Client: The target is a thioesterase: MQTYKLPKDHNFQFTVNKKQVNKNKTLKTSILYHKIEATVTSSLNLHQPASSISFKSIEFDFIKNAFLNDKLIIHNYIKKLSDSEVILHITVSKKAEKERNIICKAVFGYNFLNGS

The starting antibody Fv is: VH: EVQLLESGGGLVQPGGSLRLSCAASGFNLIYYRMSWVRQAPGKGLEWVSSIVGGGGITYYADSVKGRFTISRDNSKNTLYLQMNSLRAEDTAVYYCARLSLLSLDDSKNNHVWGQGTTVTVSS VL: QAVLTQPASLSASPGASASLTCTLRSGISGGSYSIYWYQQKPGSPPQYLLRYYSDSDKQQGSGVPSRFSGSKDASANAGILLISGLQSEDEADYYCMIWHGNDLVFGGGTKLTVL

The two are predicted to dock like this:
Amino acid sequence: MQTYKLPKDHNFQFTVNKKQVNKNKTLKTSILYHKIEATVTSSLNLHQPASSISFKSIEFDFIKNAFLNDKLIIHNYIKKLSDSEVILHITVSKKAEKERNIICKAVFGYNFLNGS
Amino acid sequence: EVQLLESGGGLVQPGGSLRLSCAASGFNLIYYRMSWVRQAPGKGLEWVSSIVGGGGITYYADSVKGRFTISRDNSKNTLYLQMNSLRAEDTAVYYCARLSLLSLDDSKNNHVWGQGTTVTVSS
Amino acid sequence: QAVLTQPASLSASPGASASLTCTLRSGISGGSYSIYWYQQKPGSPPQYLLRYYSDSDKQQGSGVPSRFSGSKDASANAGILLISGLQSEDEADYYCMIWHGNDLVFGGGTKLTVL
Repeated sequence: MQTYKLPKDHNFQFTVNKKQVNKNKTLKTSILYHKIEATVTSSLNLHQPASSISFKSIEFDFIKNAFLNDKLIIHNYIKKLSDSEVILHITVSKKAEKERNIICKAVFGYNFLNGS
Repeated sequence: EVQLLESGGGLVQPGGSLRLSCAASGFNLIYYRMSWVRQAPGKGLEWVSSIVGGGGITYYADSVKGRFTISRDNSKNTLYLQMNSLRAEDTAVYYCARLSLLSLDDSKNNHVWGQGTTVTVSS
Repeated sequence: QAVLTQPASLSASPGASASLTCTLRSGISGGSYSIYWYQQKPGSPPQYLLRYYSDSDKQQGSGVPSRFSGSKDASANAGILLISGLQSEDEADYYCMIWHGNDLVFGGGTKLTVL
């Protein structure tokens, strides 16, 4: 059995700026999506041998809005890693209210094409 | 109340075209992998196509590549399957499906199938 | 050369158990895949039953009775759907599925008859 490990505190922080919000000063979900996707891609590059990977699936649960000037933490966790697939769970929270203020949860799944 | 409702099936001659629609309610379809799965009369399930991610990455079964196009309209929360150059072997019930990768530990992430829409390709 | 192979039919008595197999093609390790199971009754769309990867990584579908369970037989390179306490309403077609490469791949299905 071969295992791949992320660093324990793999996360990404950013502050919501004026260009990233709707008229009511809420963070655009498209921006949040792209930030999450970038962190996932970075995590996958750290664990990929020189082989191709295909995007299997995503699921999002948008729980609360984030607003202009909010500081957000995106935390990646490898839920499953095998010869054929990797599944990552993502939690996004507000830094100042970290324990109970989850903004979004997501799951990303990828297949390793050479694991067939 | 997550629901999928297909429409647009019908009778078409070989070589013809047809566009199927799948209206999604209770969730935003762009945040999931959305698929078309078909079933010929008396036969098993056959995956046809999927669209996934905000950029709309598409995948097709070999049997439909170059003839079918999956797409979506985010403003209408609707998935489409454009079927061109139809053949008799494309005759099937076409299901729209949200086939989840892994639950986020609640019922909102269950797999969801529509009721299907029937496509008949016959002279 | 099918990726997933299921027996075409299986019969079992009410109250008994049925064990439905889903065999992966040689060269594809069943231990590396989540195996999804669906039930389909005549005239209806498929209904999700469960997913099994391991005893610690599995999911029961919403509203699916606990008498439906998944497992794997490593020596046979197969996923297994076990239905205990068979009822007449369990008479249906059963499909397995995996996410393989870029594709969703279904087995050919098993018709379960409850006699």

Where do they meet?

Consultant: Mostly along the target's strand from Ser54 to Phe62, which the heavy chain (HC) loops cover. The light chain (LC) also reaches target Lys80, Ser84 and Asn111. Numbering is sequential along each chain. All structures and binding effects here come from computation rather than measurement.

Client: Is the HC L104W variant better, worse or the same as the start?

Consultant: Worse, by prediction. HC Leu104, in CDR-H3, rests against target Val107. The tryptophan variant has no reliable pose, so contacts cannot explain the decline.

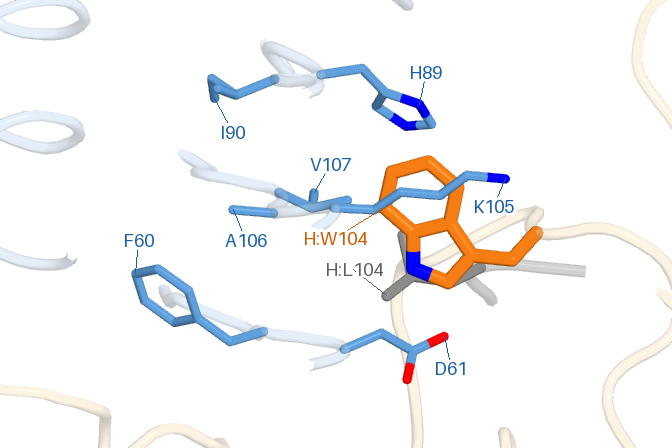
HC L104W near target Phe60, Asp61 and Val107, with the old side chain gray, the new one orange and target residues blue. Here and below, any dashes link polar atoms that lie close in one sampled model; a bond that most other predictions lack is treated as absent in the text.

Client: Should I expect HC Y32R with LC S32D to boost binding?

Consultant: No, expect a decline. HC Tyr32 lies against target Glu59 and hydrogen-bonds to the Phe60 backbone, while the LC Ser32 backbone bonds to target Ser82 and Ser84. The variant's placement is uncertain, but losing the ring may matter.

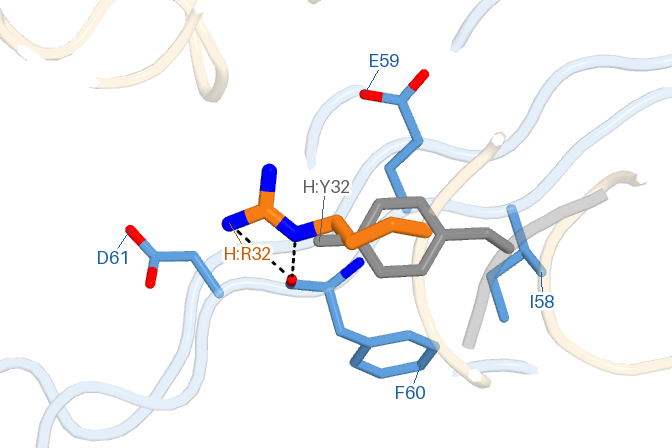
HC Y32R near target Glu59, Phe60 and Asp61.

Client: Does HC Y32V with HC K108Q weaken the interaction?

Consultant: Yes, it is predicted to. This removes the same tyrosine, plus the charge behind HC Lys108's salt bridge to target Asp61. Either loss could be responsible, and the new contacts are unresolved.

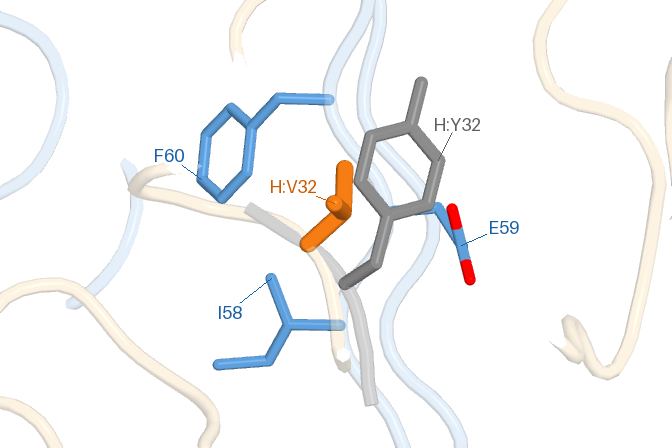
HC Y32V near target Ile58, Glu59 and Phe60.

Client: Does HC L102H with LC H100Y improve or worsen binding?

Consultant: It worsens predicted binding. HC Leu102 touches target Ile87, while LC His100 only grazes target Asn111 and Ser116. Without a dependable structure, the cause stays open.

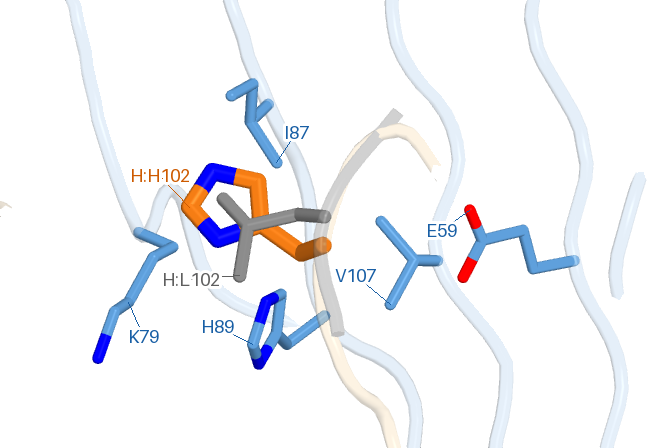
HC L102H near target Ile87, His89 and Val107.

Client: Briefly, how does HC S103Y change binding?

Consultant: It erodes modelled binding in this design. HC Ser103 just brushes target Glu59 and His89. The tyrosine cannot be placed with confidence, so the contacts offer no reason.

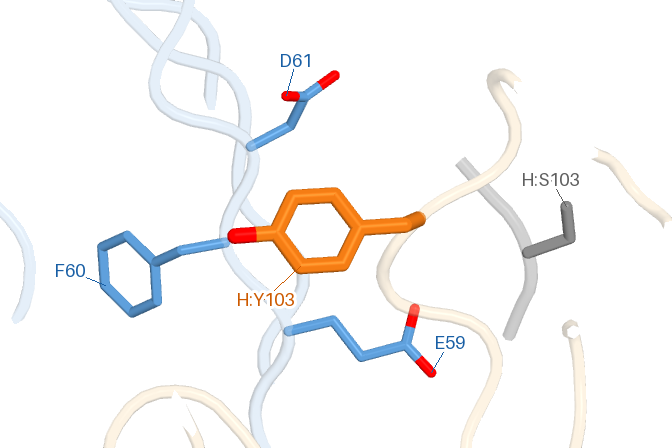
HC S103Y laid onto the earlier design's pose, near target Glu59, Phe60 and Asp61.

Client: Is HC L102S with LC Y53K better, worse or the same as the current lead?

Consultant: Predicted to be worse. It replaces the leucine on target Ile87 and the CDR-L2 tyrosine lying against target Lys80. A lysine there might repel Lys80, though no firm pose confirms that.

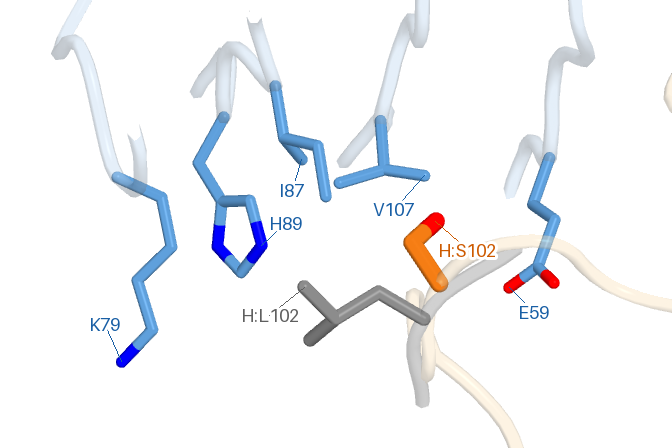
HC L102S laid onto the earlier design's pose, near target Ile87 and His89.

Client: Should I expect a boost from HC Y31K with LC S34D?

Consultant: No, a decline is expected. HC Tyr31 nestles among target Tyr33, Phe60 and Phe62 and hydrogen-bonds to Thr29; LC Ser34 bonds to target Lys80. The new arrangement is unclear, but lysine is plausibly a poor match for that aromatic cluster.

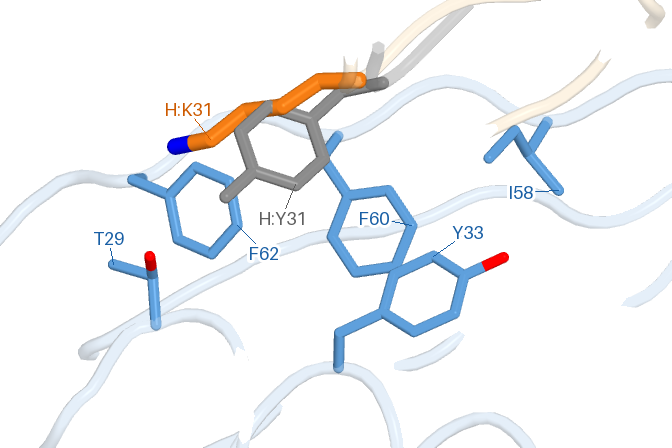
HC Y31K laid onto the earlier design's pose, near target Tyr33, Phe60 and Phe62.

Client: Does HC V52F with LC Y53T weaken the interaction?

Consultant: Yes, the computed interaction weakens, so the start remains the current lead. HC Val52 fits against target Phe55, Ser57 and Ile58. Phenylalanine may crowd them, or threonine may cover target Lys80 less well than tyrosine; no trustworthy pose decides it.

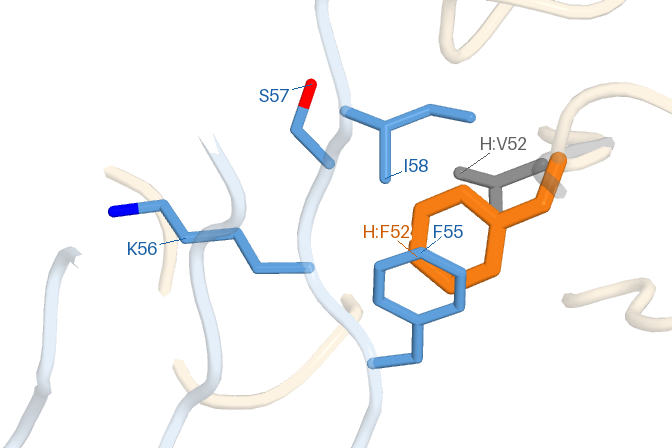
HC V52F laid onto the earlier design's pose, near target Phe55, Ser57 and Ile58.

Client: Can you tell me whether HC G55R improves or worsens binding?

Consultant: It greatly improves predicted binding and becomes the current lead. HC Gly55, in CDR-H2, makes no lasting contact, whereas arginine forms a salt bridge with Glu37 on a target helix. Its long, positive side chain probably helps by reaching an unused partner without giving up an existing side-chain contact.

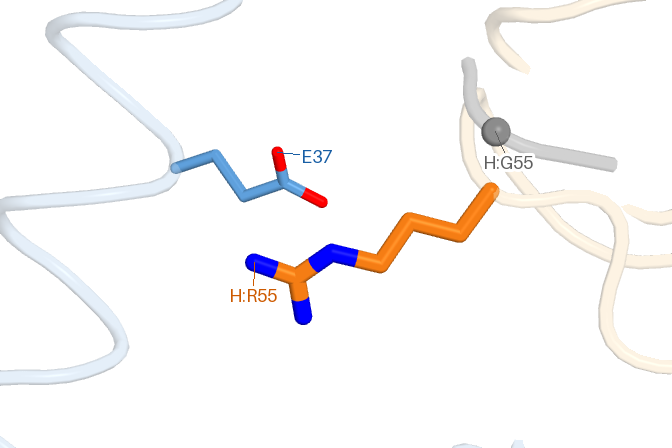
HC G55R near target Glu37.

Client: How does HC R33A with LC Y53L change binding?

Consultant: It sharply erodes modelled binding. LC Leu53 still meets target Lys80, and HC Ala33 still meets target Ser57. However, the arginine's hydrogen bond to the target Lys56 backbone disappears, and LC Trp99 loses contact with target Ser57. That points toward the arginine, though this trial does not isolate it.

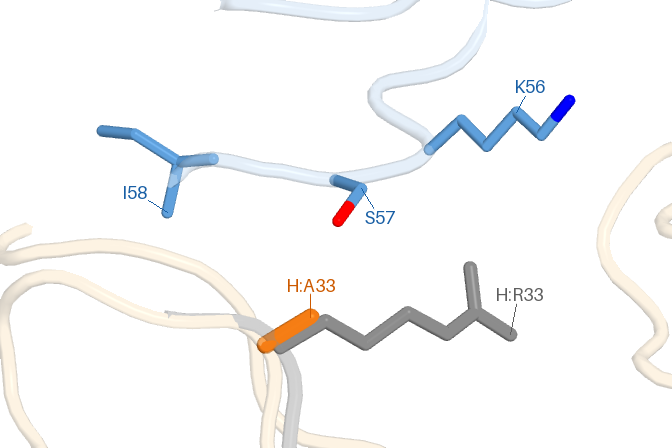
HC R33A near target Lys56, Ser57 and Ile58.

Client: Is HC R33I with HC L101Y better, worse or the same as the current lead?

Consultant: Far worse, by prediction. Isoleucine cannot supply the arginine's side-chain hydrogen bond, and tyrosine may be too bulky where HC Leu101 sits against target Lys56, Ser57 and Gly109. Both are inferences, since the variant's position is unsettled.

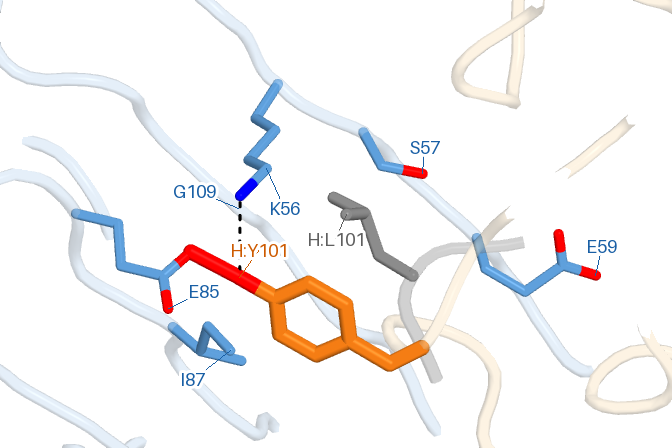
HC L101Y near target Lys56, Ser57 and Gly109.

Client: Should I expect HC S103Y with HC N110R to boost binding?

Consultant: Yes, a large boost is predicted, and both mutations join the current lead. The old residues hardly reach the target. HC Tyr103 now spreads across target Lys79, Lys80, Ile87, His89 and Val107, and hydrogen-bonds to Lys80. HC Arg110 adds a salt bridge to target Asp61. S103Y alone fared worse in the starting design, so its value may depend on HC Arg110, HC Arg55 or both.

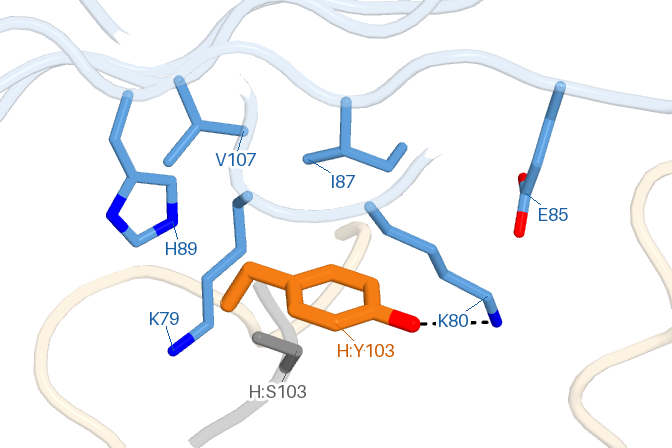
HC S103Y near target Lys79, Lys80, Ile87 and His89.

Client: Does HC R33Q with HC L104W weaken the interaction?

Consultant: Yes, the predicted interaction weakens greatly. HC Trp104 gains a hydrogen bond to target Glu59 and contact with Asp61, but drops leucine's contacts with Phe60 and Ala106. HC Gln33 lacks the arginine's bonds to the backbone of target Lys56 and Ile58. HC Tyr103 also leaves target Val107, and LC Trp99 leaves target Ser57. Every pair replacing HC Arg33 has fallen steeply, which suggests it is an anchor.

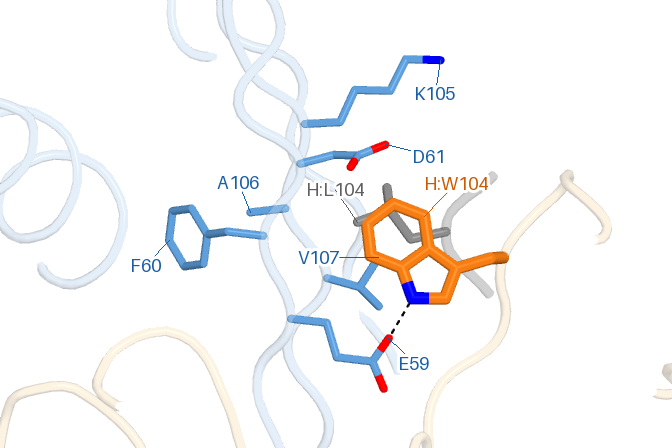
HC L104W near target Glu59, Asp61, Lys105 and Val107.

Client: Does HC L102S with HC L104W improve or worsen binding?

Consultant: It improves computed binding, and both mutations carry forward. HC position 102 now only skims target Glu59, as leucine or serine. HC Trp104 keeps leucine's contacts with target Glu59, Phe60 and Lys105 through Val107, adding Asp61 and a hydrogen bond to Glu59. HC Asp105 gains a salt bridge to target Lys79, although HC Asp106 approaches the like-charged target Asp61 and HC Tyr103 loses target Val107. Given the earlier declines with tryptophan, its fit seems to depend on its neighbours.

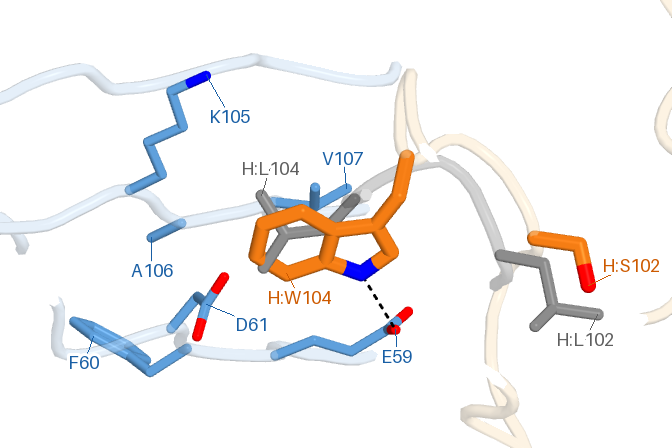
HC L104W and HC L102S near target Glu59, Phe60, Asp61 and Val107.

Client: How does HC V52I change binding?

Consultant: It leaves predicted binding about as is, so the current lead keeps valine. Both side chains touch target Phe55 and Ser57, and the extra carbon finds no new partner.

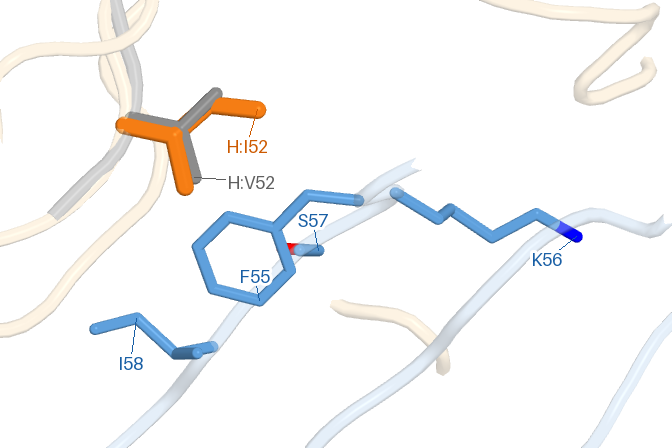
HC V52I near target Phe55 and Ser57.

Client: Which design ranks best overall?

Consultant: The one carrying HC G55R, L102S, S103Y, L104W and N110R. It has a confidently modelled interface and is predicted to bind far better than the start: VH: EVQLLESGGGLVQPGGSLRLSCAASGFNLIYYRMSWVRQAPGKGLEWVSSIVGGRGITYYADSVKGRFTISRDNSKNTLYLQMNSLRAEDTAVYYCARLSLSYWDDSKNRHVWGQGTTVTVSS VL: QAVLTQPASLSASPGASASLTCTLRSGISGGSYSIYWYQQKPGSPPQYLLRYYSDSDKQQGSGVPSRFSGSKDASANAGILLISGLQSEDEADYYCMIWHGNDLVFGGGTKLTVL

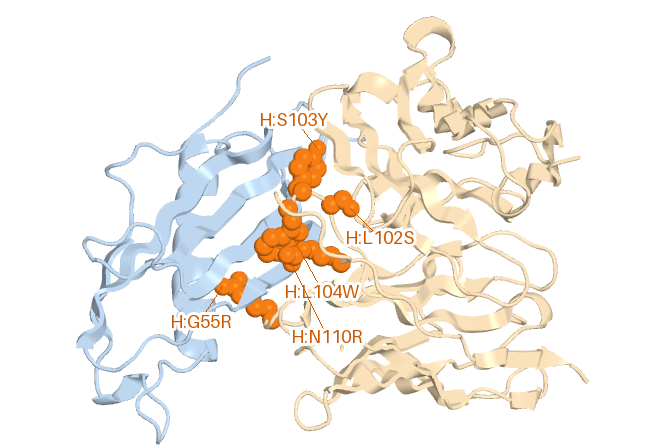
The whole final complex, with the target pale blue, the binder pale orange and side chains that differ from the start as orange spheres.

Client: What does this target want from a binder?

Consultant: The predictions favor hydrogen bonds to its strand backbone, from HC Tyr59, Arg33 and Tyr32 to target Phe55, Lys56 and Phe60 respectively. They favor modest aliphatic side chains along that strand at HC 52 and 101, and positive ones facing its acids: HC Arg55 at target Glu37, and HC Lys108 and Arg110 at target Asp61.

Aromatics cover the broader patches, with HC Tyr31 on the target's aromatic cluster, HC Tyr103 and LC Tyr53 at target Lys80, and HC Trp104 spanning two strands. The predictions argue against replacing HC Arg33 or the contacting tyrosines, although that evidence comes from paired mutations. They also caution against enlarging HC 103 or 104 in isolation, since large rings there are favored only alongside other changes.